# A nanobody against a Bacillus restriction endonuclease

The surface this nanobody covers is a patch of helices and loops on a Bacillus restriction endonuclease, where polar and charged side chains mix with hydrophobic ones. Every structure and every statement about binding here comes from computational prediction, not from measurement.

Target sequence, possibly a single domain of the enzyme: MEQKIICFSACSSEAYKNFQESVEQPVSVNQLGKNIKVAIQEVDSSLDSVSIWAMRYSPKNQKLWEKIDEGDIALFYGNRKFISYGKIIKTLMCEQTAKNIFGDTIYKLLIIMEKNKAVDQKRDKLWNTFKYSEIARIQGMMIPNIKVQNELLQLHNNNISSLLNDLLEIKDNVG

Starting nanobody: EVQLVESGGGLVQAGGSLRLSCVASGITISEHGMAWYRQPPGNERDWVATILTSLTRYADSVKGRFTVSRDNAKNTLYLQMNSLEPEDTATYYCWDLTNDIWGQGTLVTVSS

Folding the sequences together gives this model.
Amino acid sequence: MEQKIICFSACSSEAYKNFQESVEQPVSVNQLGKNIKVAIQEVDSSLDSVSIWAMRYSPKNQKLWEKIDEGDIALFYGNRKFISYGKIIKTLMCEQTAKNIFGDTIYKLLIIMEKNKAVDQKRDKLWNTFKYSEIARIQGMMIPNIKVQNELLQLHNNNISSLLNDLLEIKDNVG
Amino acid sequence: EVQLVESGGGLVQAGGSLRLSCVASGITISEHGMAWYRQPPGNERDWVATILTSLTRYADSVKGRFTVSRDNAKNTLYLQMNSLEPEDTATYYCWDLTNDIWGQGTLVTVSS
């Protein structure tokens, strides 16, 4: 499966609060409902916490959400910059979890990630890379130009971590 | 076996306060996700609040008036309800969302 970068908007005050509470702050797997917990453990039983995002339900959003594959990279935009990324490990539709974590069943298009890492990257770096105009905006979910992503992956020997390090200017020491 | 027993319901005048308790046995309450739901007469169960270690979330209709909390030493979940309104009249249920186990409920009646 080809990994891809997917951008999510956390720009509204409500979206940014949701981002802070369940993406930036990881959620304990053992405190999630049984169906979600089992789904996470089937992918990786060693995870004790996850980042959780959600899209509002609509037929259009469901079609976008269905394009997400396990292993894709979620990249969050908020506070006028890219602020967080993480590997998507599971997507599932769950009204009960939507209500309990996000306060409304409309948020039932769930996106579960490994604990996200903080980043600080300007929008125009990514817009220039993916050949978008300066007026382009992320409206909910956006998959940047997949042909450009595939070309960049090839230049990075199909290593998405190498591409992310370059795109996001990550300078972590190996811990 | 896991059991959740709610208490503290009763009749209260509008504007008043009430604290509900949910005593858990068979689980350590701090290790589970817990929630409060309510069922108004003749209606479906409605979500009220969720408490996880890292997150507390409230329904819009109760924000600022209700507070969920835990006392780990007593293995008890609380719901503090302030500024009660007649529309808060319902049977209130404690839910262990991790095990999908419900309590039997406690009735709250708010009079005008």

Residues are numbered sequentially along each chain, without an antibody numbering scheme. All mutations are in the nanobody, and residues of the enzyme are marked "target". Each design is compared with the baseline, the best design up to that point.

## Side chains of CDR2 and CDR3

Q: What does L55F, in CDR2, do to the starting design?

A: Computed binding stays about the same. L55 rests against target E21, and the larger phenylalanine keeps that contact while also reaching target I101. Elsewhere, T98 gains a hydrogen bond to the backbone of target Q31. These additions bring no clear benefit, so the leucine stays.

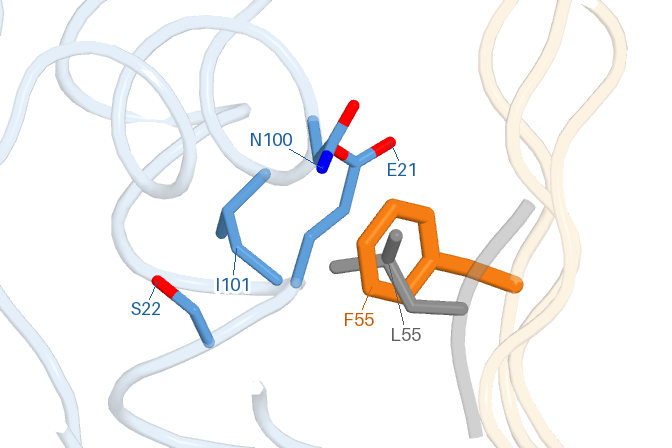
L55F near target E21 and I101, with the old side chain in gray, the new one in orange and target residues in blue. Each close-up shows one of several predicted models, with close polar atoms joined by dashes; the description keeps to bonds found in a majority of the models.

Q: How does L97V, in CDR3, compare?

A: It is computed to be roughly neutral. L97 packs against target L32, whereas the shorter valine only grazes target Q31 through K34 and N100. The leucine's packing seems to contribute little, and the baseline is unchanged.

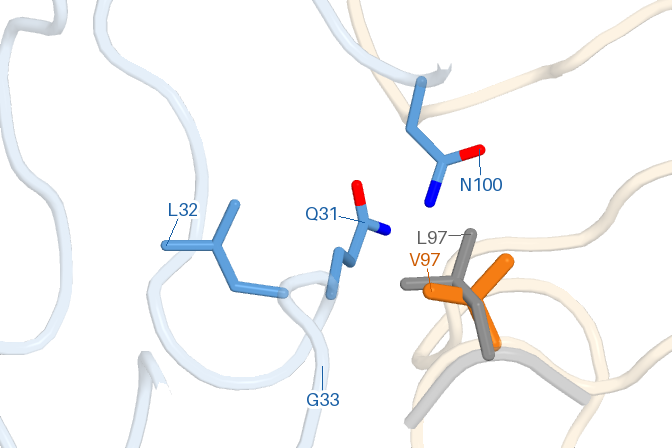
L97V beside target Q31, L32, G33 and N100.

Q: What follows from R57F, in CDR2?

A: The mutation is predicted to destabilize the complex. R57 forms a salt bridge with target E21, hydrogen-bonds to target N18 and the backbone of target I101, and lies against target I101 and F102. With phenylalanine, no reliable binding pose emerges. A ring with no hydrogen-bond donors probably cannot serve these polar partners, and arginine is kept.

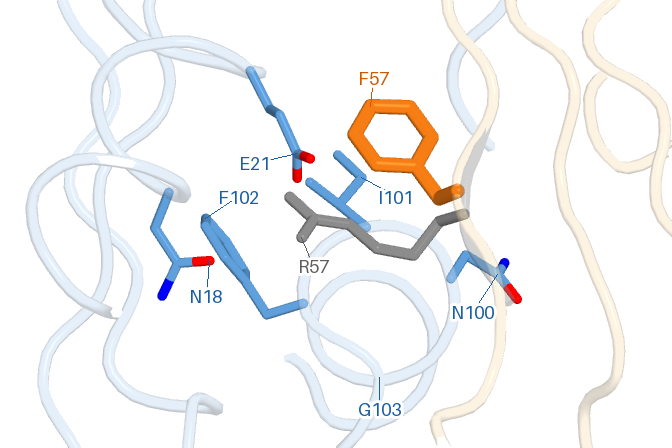
R57F among target N18, E21, I101 and F102.

## CDR1 and CDR2 along target Q25 to Q31

Q: Does S30G, in CDR1, change anything?

A: Computed binding hardly moves. S30 hydrogen-bonds to target Q31 through its own backbone, which glycine does as well, and L97 picks up a contact with target N100. The serine side chain appears dispensable, but the baseline retains it.

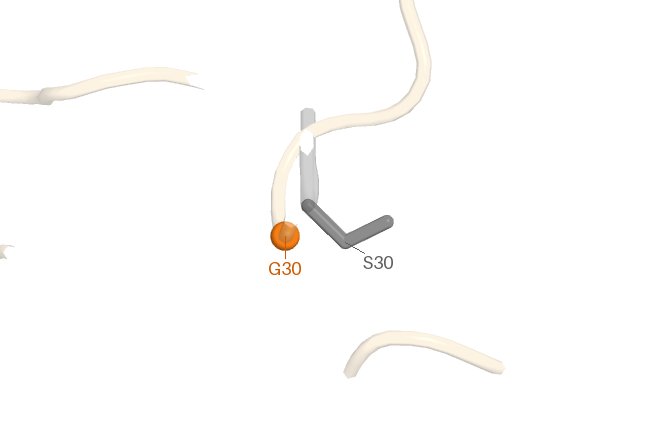
S30G, with no target residue near enough to be drawn.

Q: What is the effect of S54D, in CDR2?

A: The complex is predicted to be about as stable as before. Serine hydrogen-bonds to the backbone of target P26, while aspartate instead hydrogen-bonds to target Q25 and packs against it. This looks like an even trade of polar contacts, and it is not carried forward.

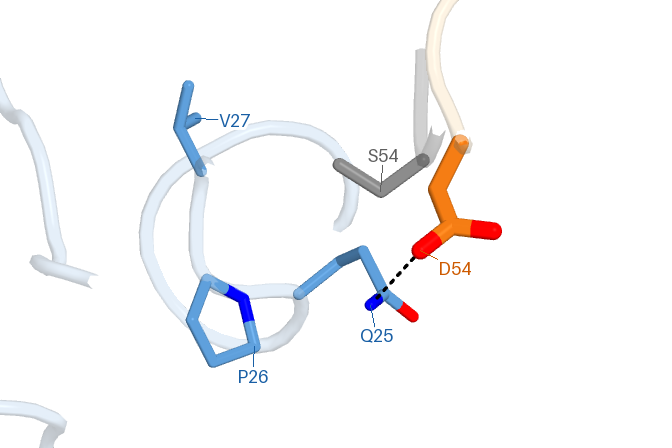
S54D next to target Q25, P26 and V27.

Q: And its neighbor, T53S?

A: This is computed to make little difference. Threonine and serine both hydrogen-bond to target Q31 through backbone and side chain. The hydroxyl they share probably matters more than threonine's methyl group. T53 remains.

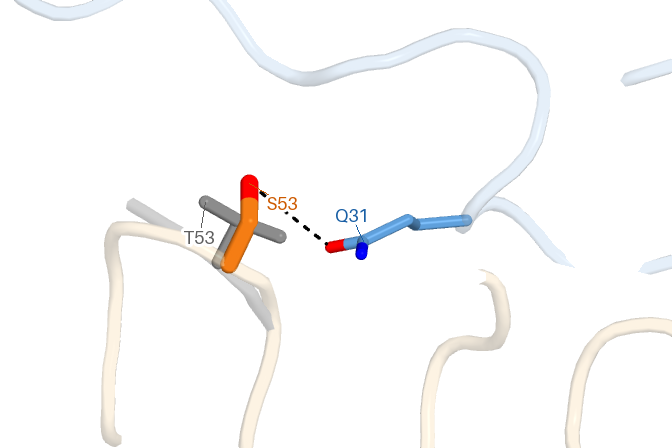
T53S beside target Q31.

Q: How does H32T, in CDR1, fare?

A: Computed binding goes up, and this design becomes the baseline. Both histidine and threonine only brush target Q31. T98 gains a hydrogen bond to the backbone of target Q31, but that bond also appeared with L55F without a benefit. The contacts leave this gain unexplained.

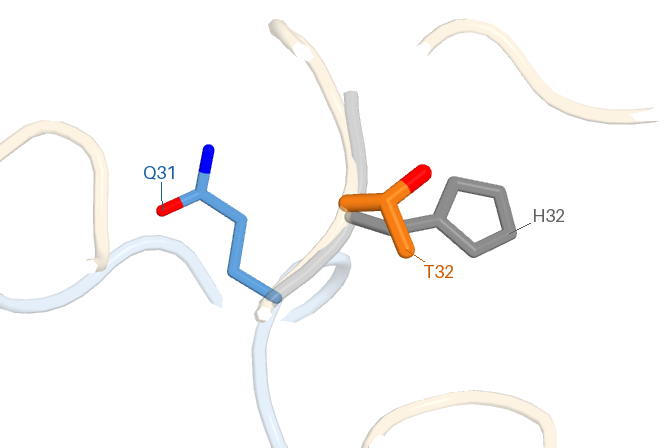
H32T near target Q31.

## CDR2 near target E21, and CDR1 near target Q31

Q: With T32 in place, what does R57N do?

A: It is computed to be unfavorable and is dropped. Asparagine keeps the hydrogen bond to the backbone of target I101. It loses arginine's salt bridge to target E21, the bonds to target N18 and the F102 backbone, and the packing on target I101 and F102. L55 now touches target I101, and K63 no longer sits near the like charge of target K17, but these changes do not compensate. Together with R57F, this suggests that the site favors a side chain that is both long and polar.

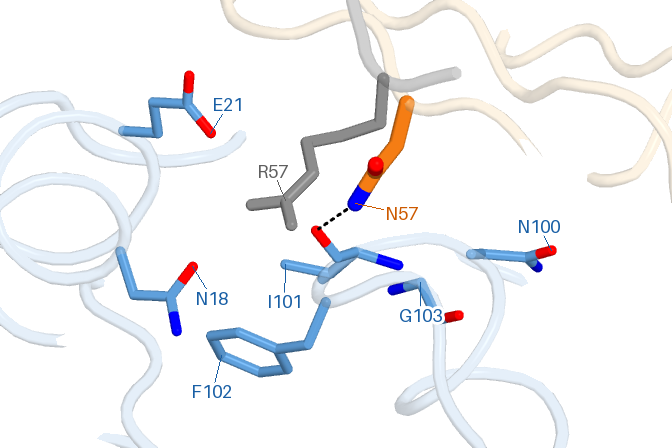
R57N with target N18, E21, I101 and F102.

Q: What happens with G33N, in CDR1?

A: Computed binding goes down sharply. The nanobody's G33 makes only glancing contact with target Q31, yet the asparagine variant has no dependable pose. Glycine may be needed for its small size or for the backbone angles it permits, and it stays.

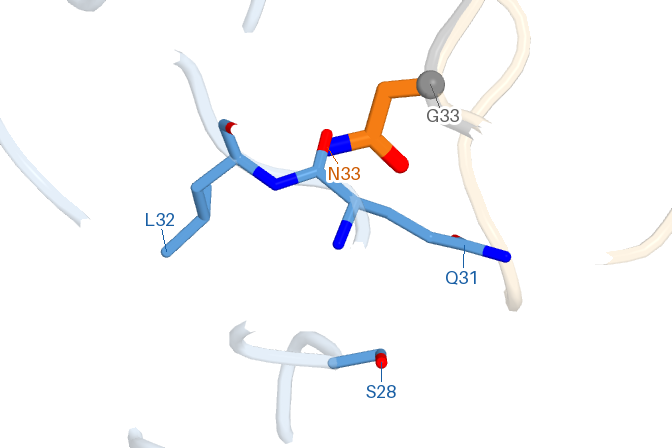
G33N laid onto the earlier design's pose, near target S28, Q31 and L32.

Q: What does L55F do on the baseline that carries T32?

A: Here it is predicted to destabilize the complex. Phenylalanine again adds target I101 to leucine's contact with target E21, but S54 now loses its hydrogen bond to the backbone of target P26. The ring may shift its neighbor in this background. The mutation is left out, and it shows that the same substitution can fare differently on closely related designs.

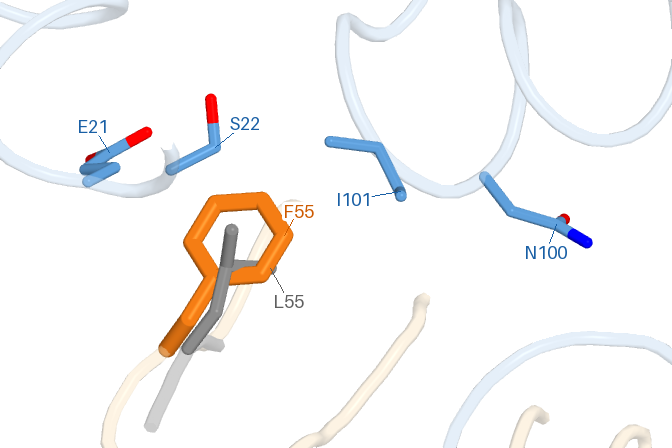
L55F on the T32 baseline, near target E21, S22 and I101.

Q: What comes of T32F/S54N/L55G, spanning CDR1 and CDR2?

A: Computed binding goes up by a large margin, making this the new baseline. Where S54 touched target Q25 and bonded to the P26 backbone, N54 hydrogen-bonds to the backbones of target E21, Q25 and P26 and packs against the last two. G55 gives up leucine's contact with target E21 and makes no lasting one of its own. F32, like the threonine before it, only skims the surface, at target N30 and Q31.

Other residues adjust. Framework D46 gains a salt bridge with target K99, and L52 stops packing on target Q31. R57 loses its bond to target N18 and its salt bridge with target E21, and now packs on E21 and bonds to its backbone. One plausible reading is that glycine lets CDR2 settle so that the asparagine amide can reach the target's main chain. No mutation of the three was tried alone, however, so none can take the credit.

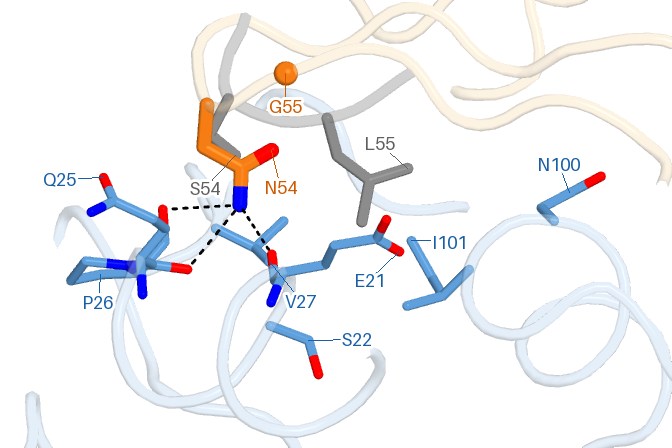
The S54N/L55G part of the design, near target E21, Q25, P26 and V27.

Q: How does S30A/G33K/R57K, also in CDR1 and CDR2, turn out?

A: The combination is computed to be strongly unfavorable and is discarded. In the baseline, S30 bonds to target Q31, the nanobody's G33 lies at that residue's edge, and R57 packs on target E21 and I101 and bonds to their backbones. The variant cannot be placed on the target with confidence. Earlier results make positions 33 and 57 likelier causes than position 30, but this design cannot separate them.

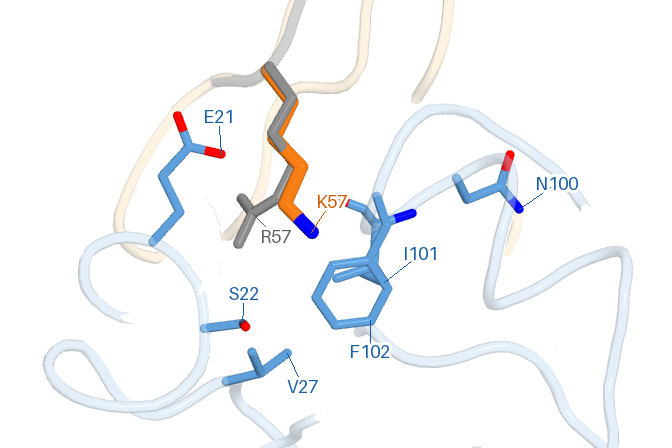
R57K laid onto the earlier design's pose, near target E21, I101 and F102.

## Around target L32 and N100

Q: What does L97W do in CDR3?

A: It is predicted to stabilize the complex and joins the baseline. Leucine packs on target L32 and N100, and tryptophan extends that contact to target G33, T97 and I101. The nanobody's G33 also gains a backbone-to-backbone hydrogen bond with target Q31. The broad indole ring seems to bridge the target's loop and helix, which would explain why it helps although leucine and valine performed alike.

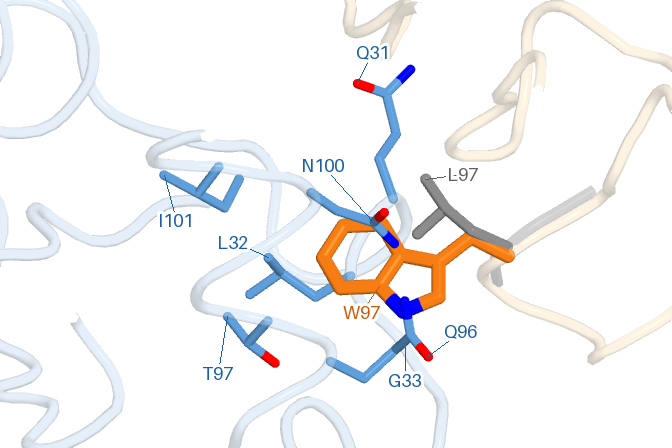
L97W among target L32, G33, T97, N100 and I101.

Q: What is the result of N54G/R57N/W97Y, across CDR2 and CDR3?

A: Computed binding goes down steeply, and the baseline stands. No trustworthy pose is found. The mutations remove the amide that bonds to the backbones of target E21, Q25 and P26, shorten the side chain that bonds to target E21 and I101, and shrink the ring lying between target L32 and I101. R57N was unfavorable alone on an earlier baseline, but each mutation's share here is unknown.

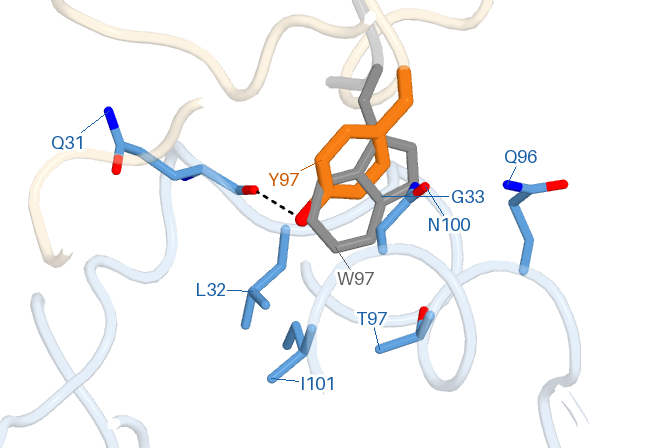
The W97Y part of the design, near target L32, T97, N100 and I101.

Q: How does T50R, in CDR2, perform?

A: It is predicted to destabilize the complex greatly. Threonine packs on target N100 and bonds to its backbone, and arginine does the same with both target N100 and I101. T53 also gains contacts with target S28, and N54 packs on target E21. However, Y37 loses its hydrogen bond to target N100, D46 its salt bridge with target K99, and T53 its side-chain bond to target Q31. The long side chain probably pushes the partners out of register, and T50 is retained.

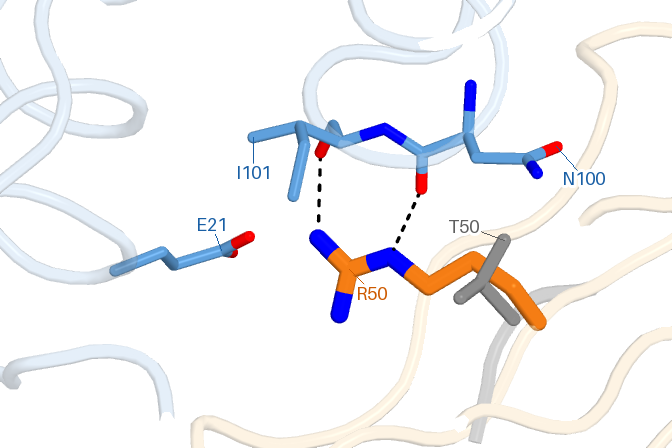
T50R near target E21, N100 and I101.

Q: What about T98R, in CDR3?

A: The mutation is computed to be unfavorable and is not adopted. T98 hydrogen-bonds to the backbones of target Q31 and L32, packs on L32, and pairs its main chain with that of target K34. Arginine packs on target L32, K34 and K37 but loses those hydrogen bonds and brings its positive charge close to K37. Both the lost bonds and charge repulsion may contribute.

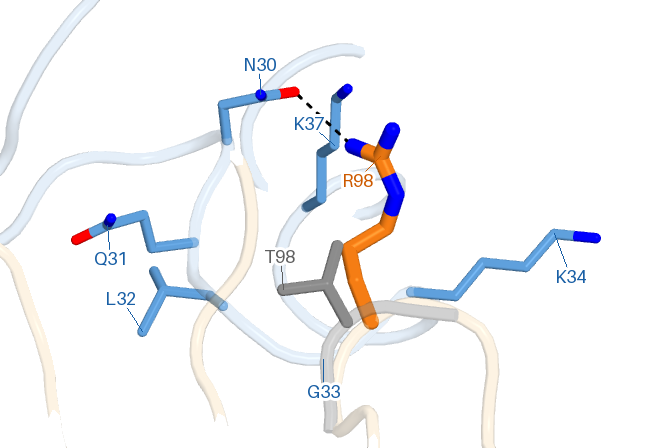
T98R beside target Q31, L32, K34 and K37.

## The whole interface

The best design carries H32F/S54N/L55G/L97W relative to the start. Its computed binding is far better than the starting design's, and its interface is predicted with confidence.

Final nanobody: EVQLVESGGGLVQAGGSLRLSCVASGITISEFGMAWYRQPPGNERDWVATILTNGTRYADSVKGRFTVSRDNAKNTLYLQMNSLEPEDTATYYCWDWTNDIWGQGTLVTVSS

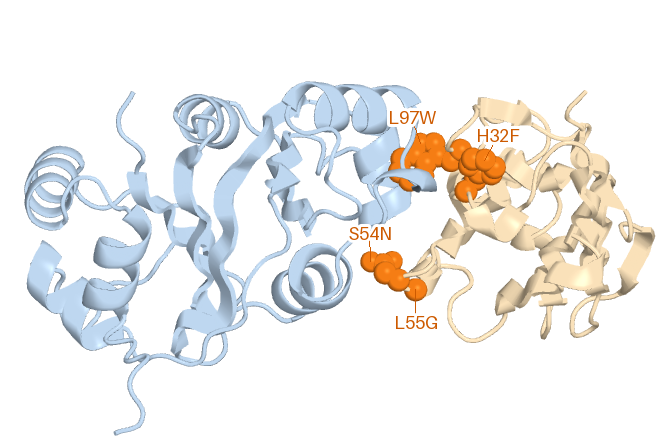
The final complex, with the target in pale blue, the nanobody in pale orange and the side chains that differ from the start as orange spheres.

The predictions favor a binder that hydrogen-bonds to this target's exposed backbone. N54 does so at target E21, Q25 and P26, in a design that also has G55 and F32. Position 57 does best with arginine, which spans target E21 and I101 even without a salt bridge. Compact threonines suit position 50, against target N100, and position 98, along target Q31 to K34.

Target Q31 is held by the backbones of the nanobody's S30 and G33 and by position 53, where either threonine or serine serves. At position 97, the predictions favor the large ring of tryptophan between target L32 and I101. Y37, D46, W47 and W95 complete the modelled interface along target Q96 to G103, though none of them was varied.

The predictions argue against replacing the glycine at 33, putting phenylalanine or asparagine at 57, and placing arginine at 50 or 98. Phenylalanine at 55 is neutral at best. On this surface, a larger side chain's extra contacts are not expected to help when they cost existing hydrogen bonds.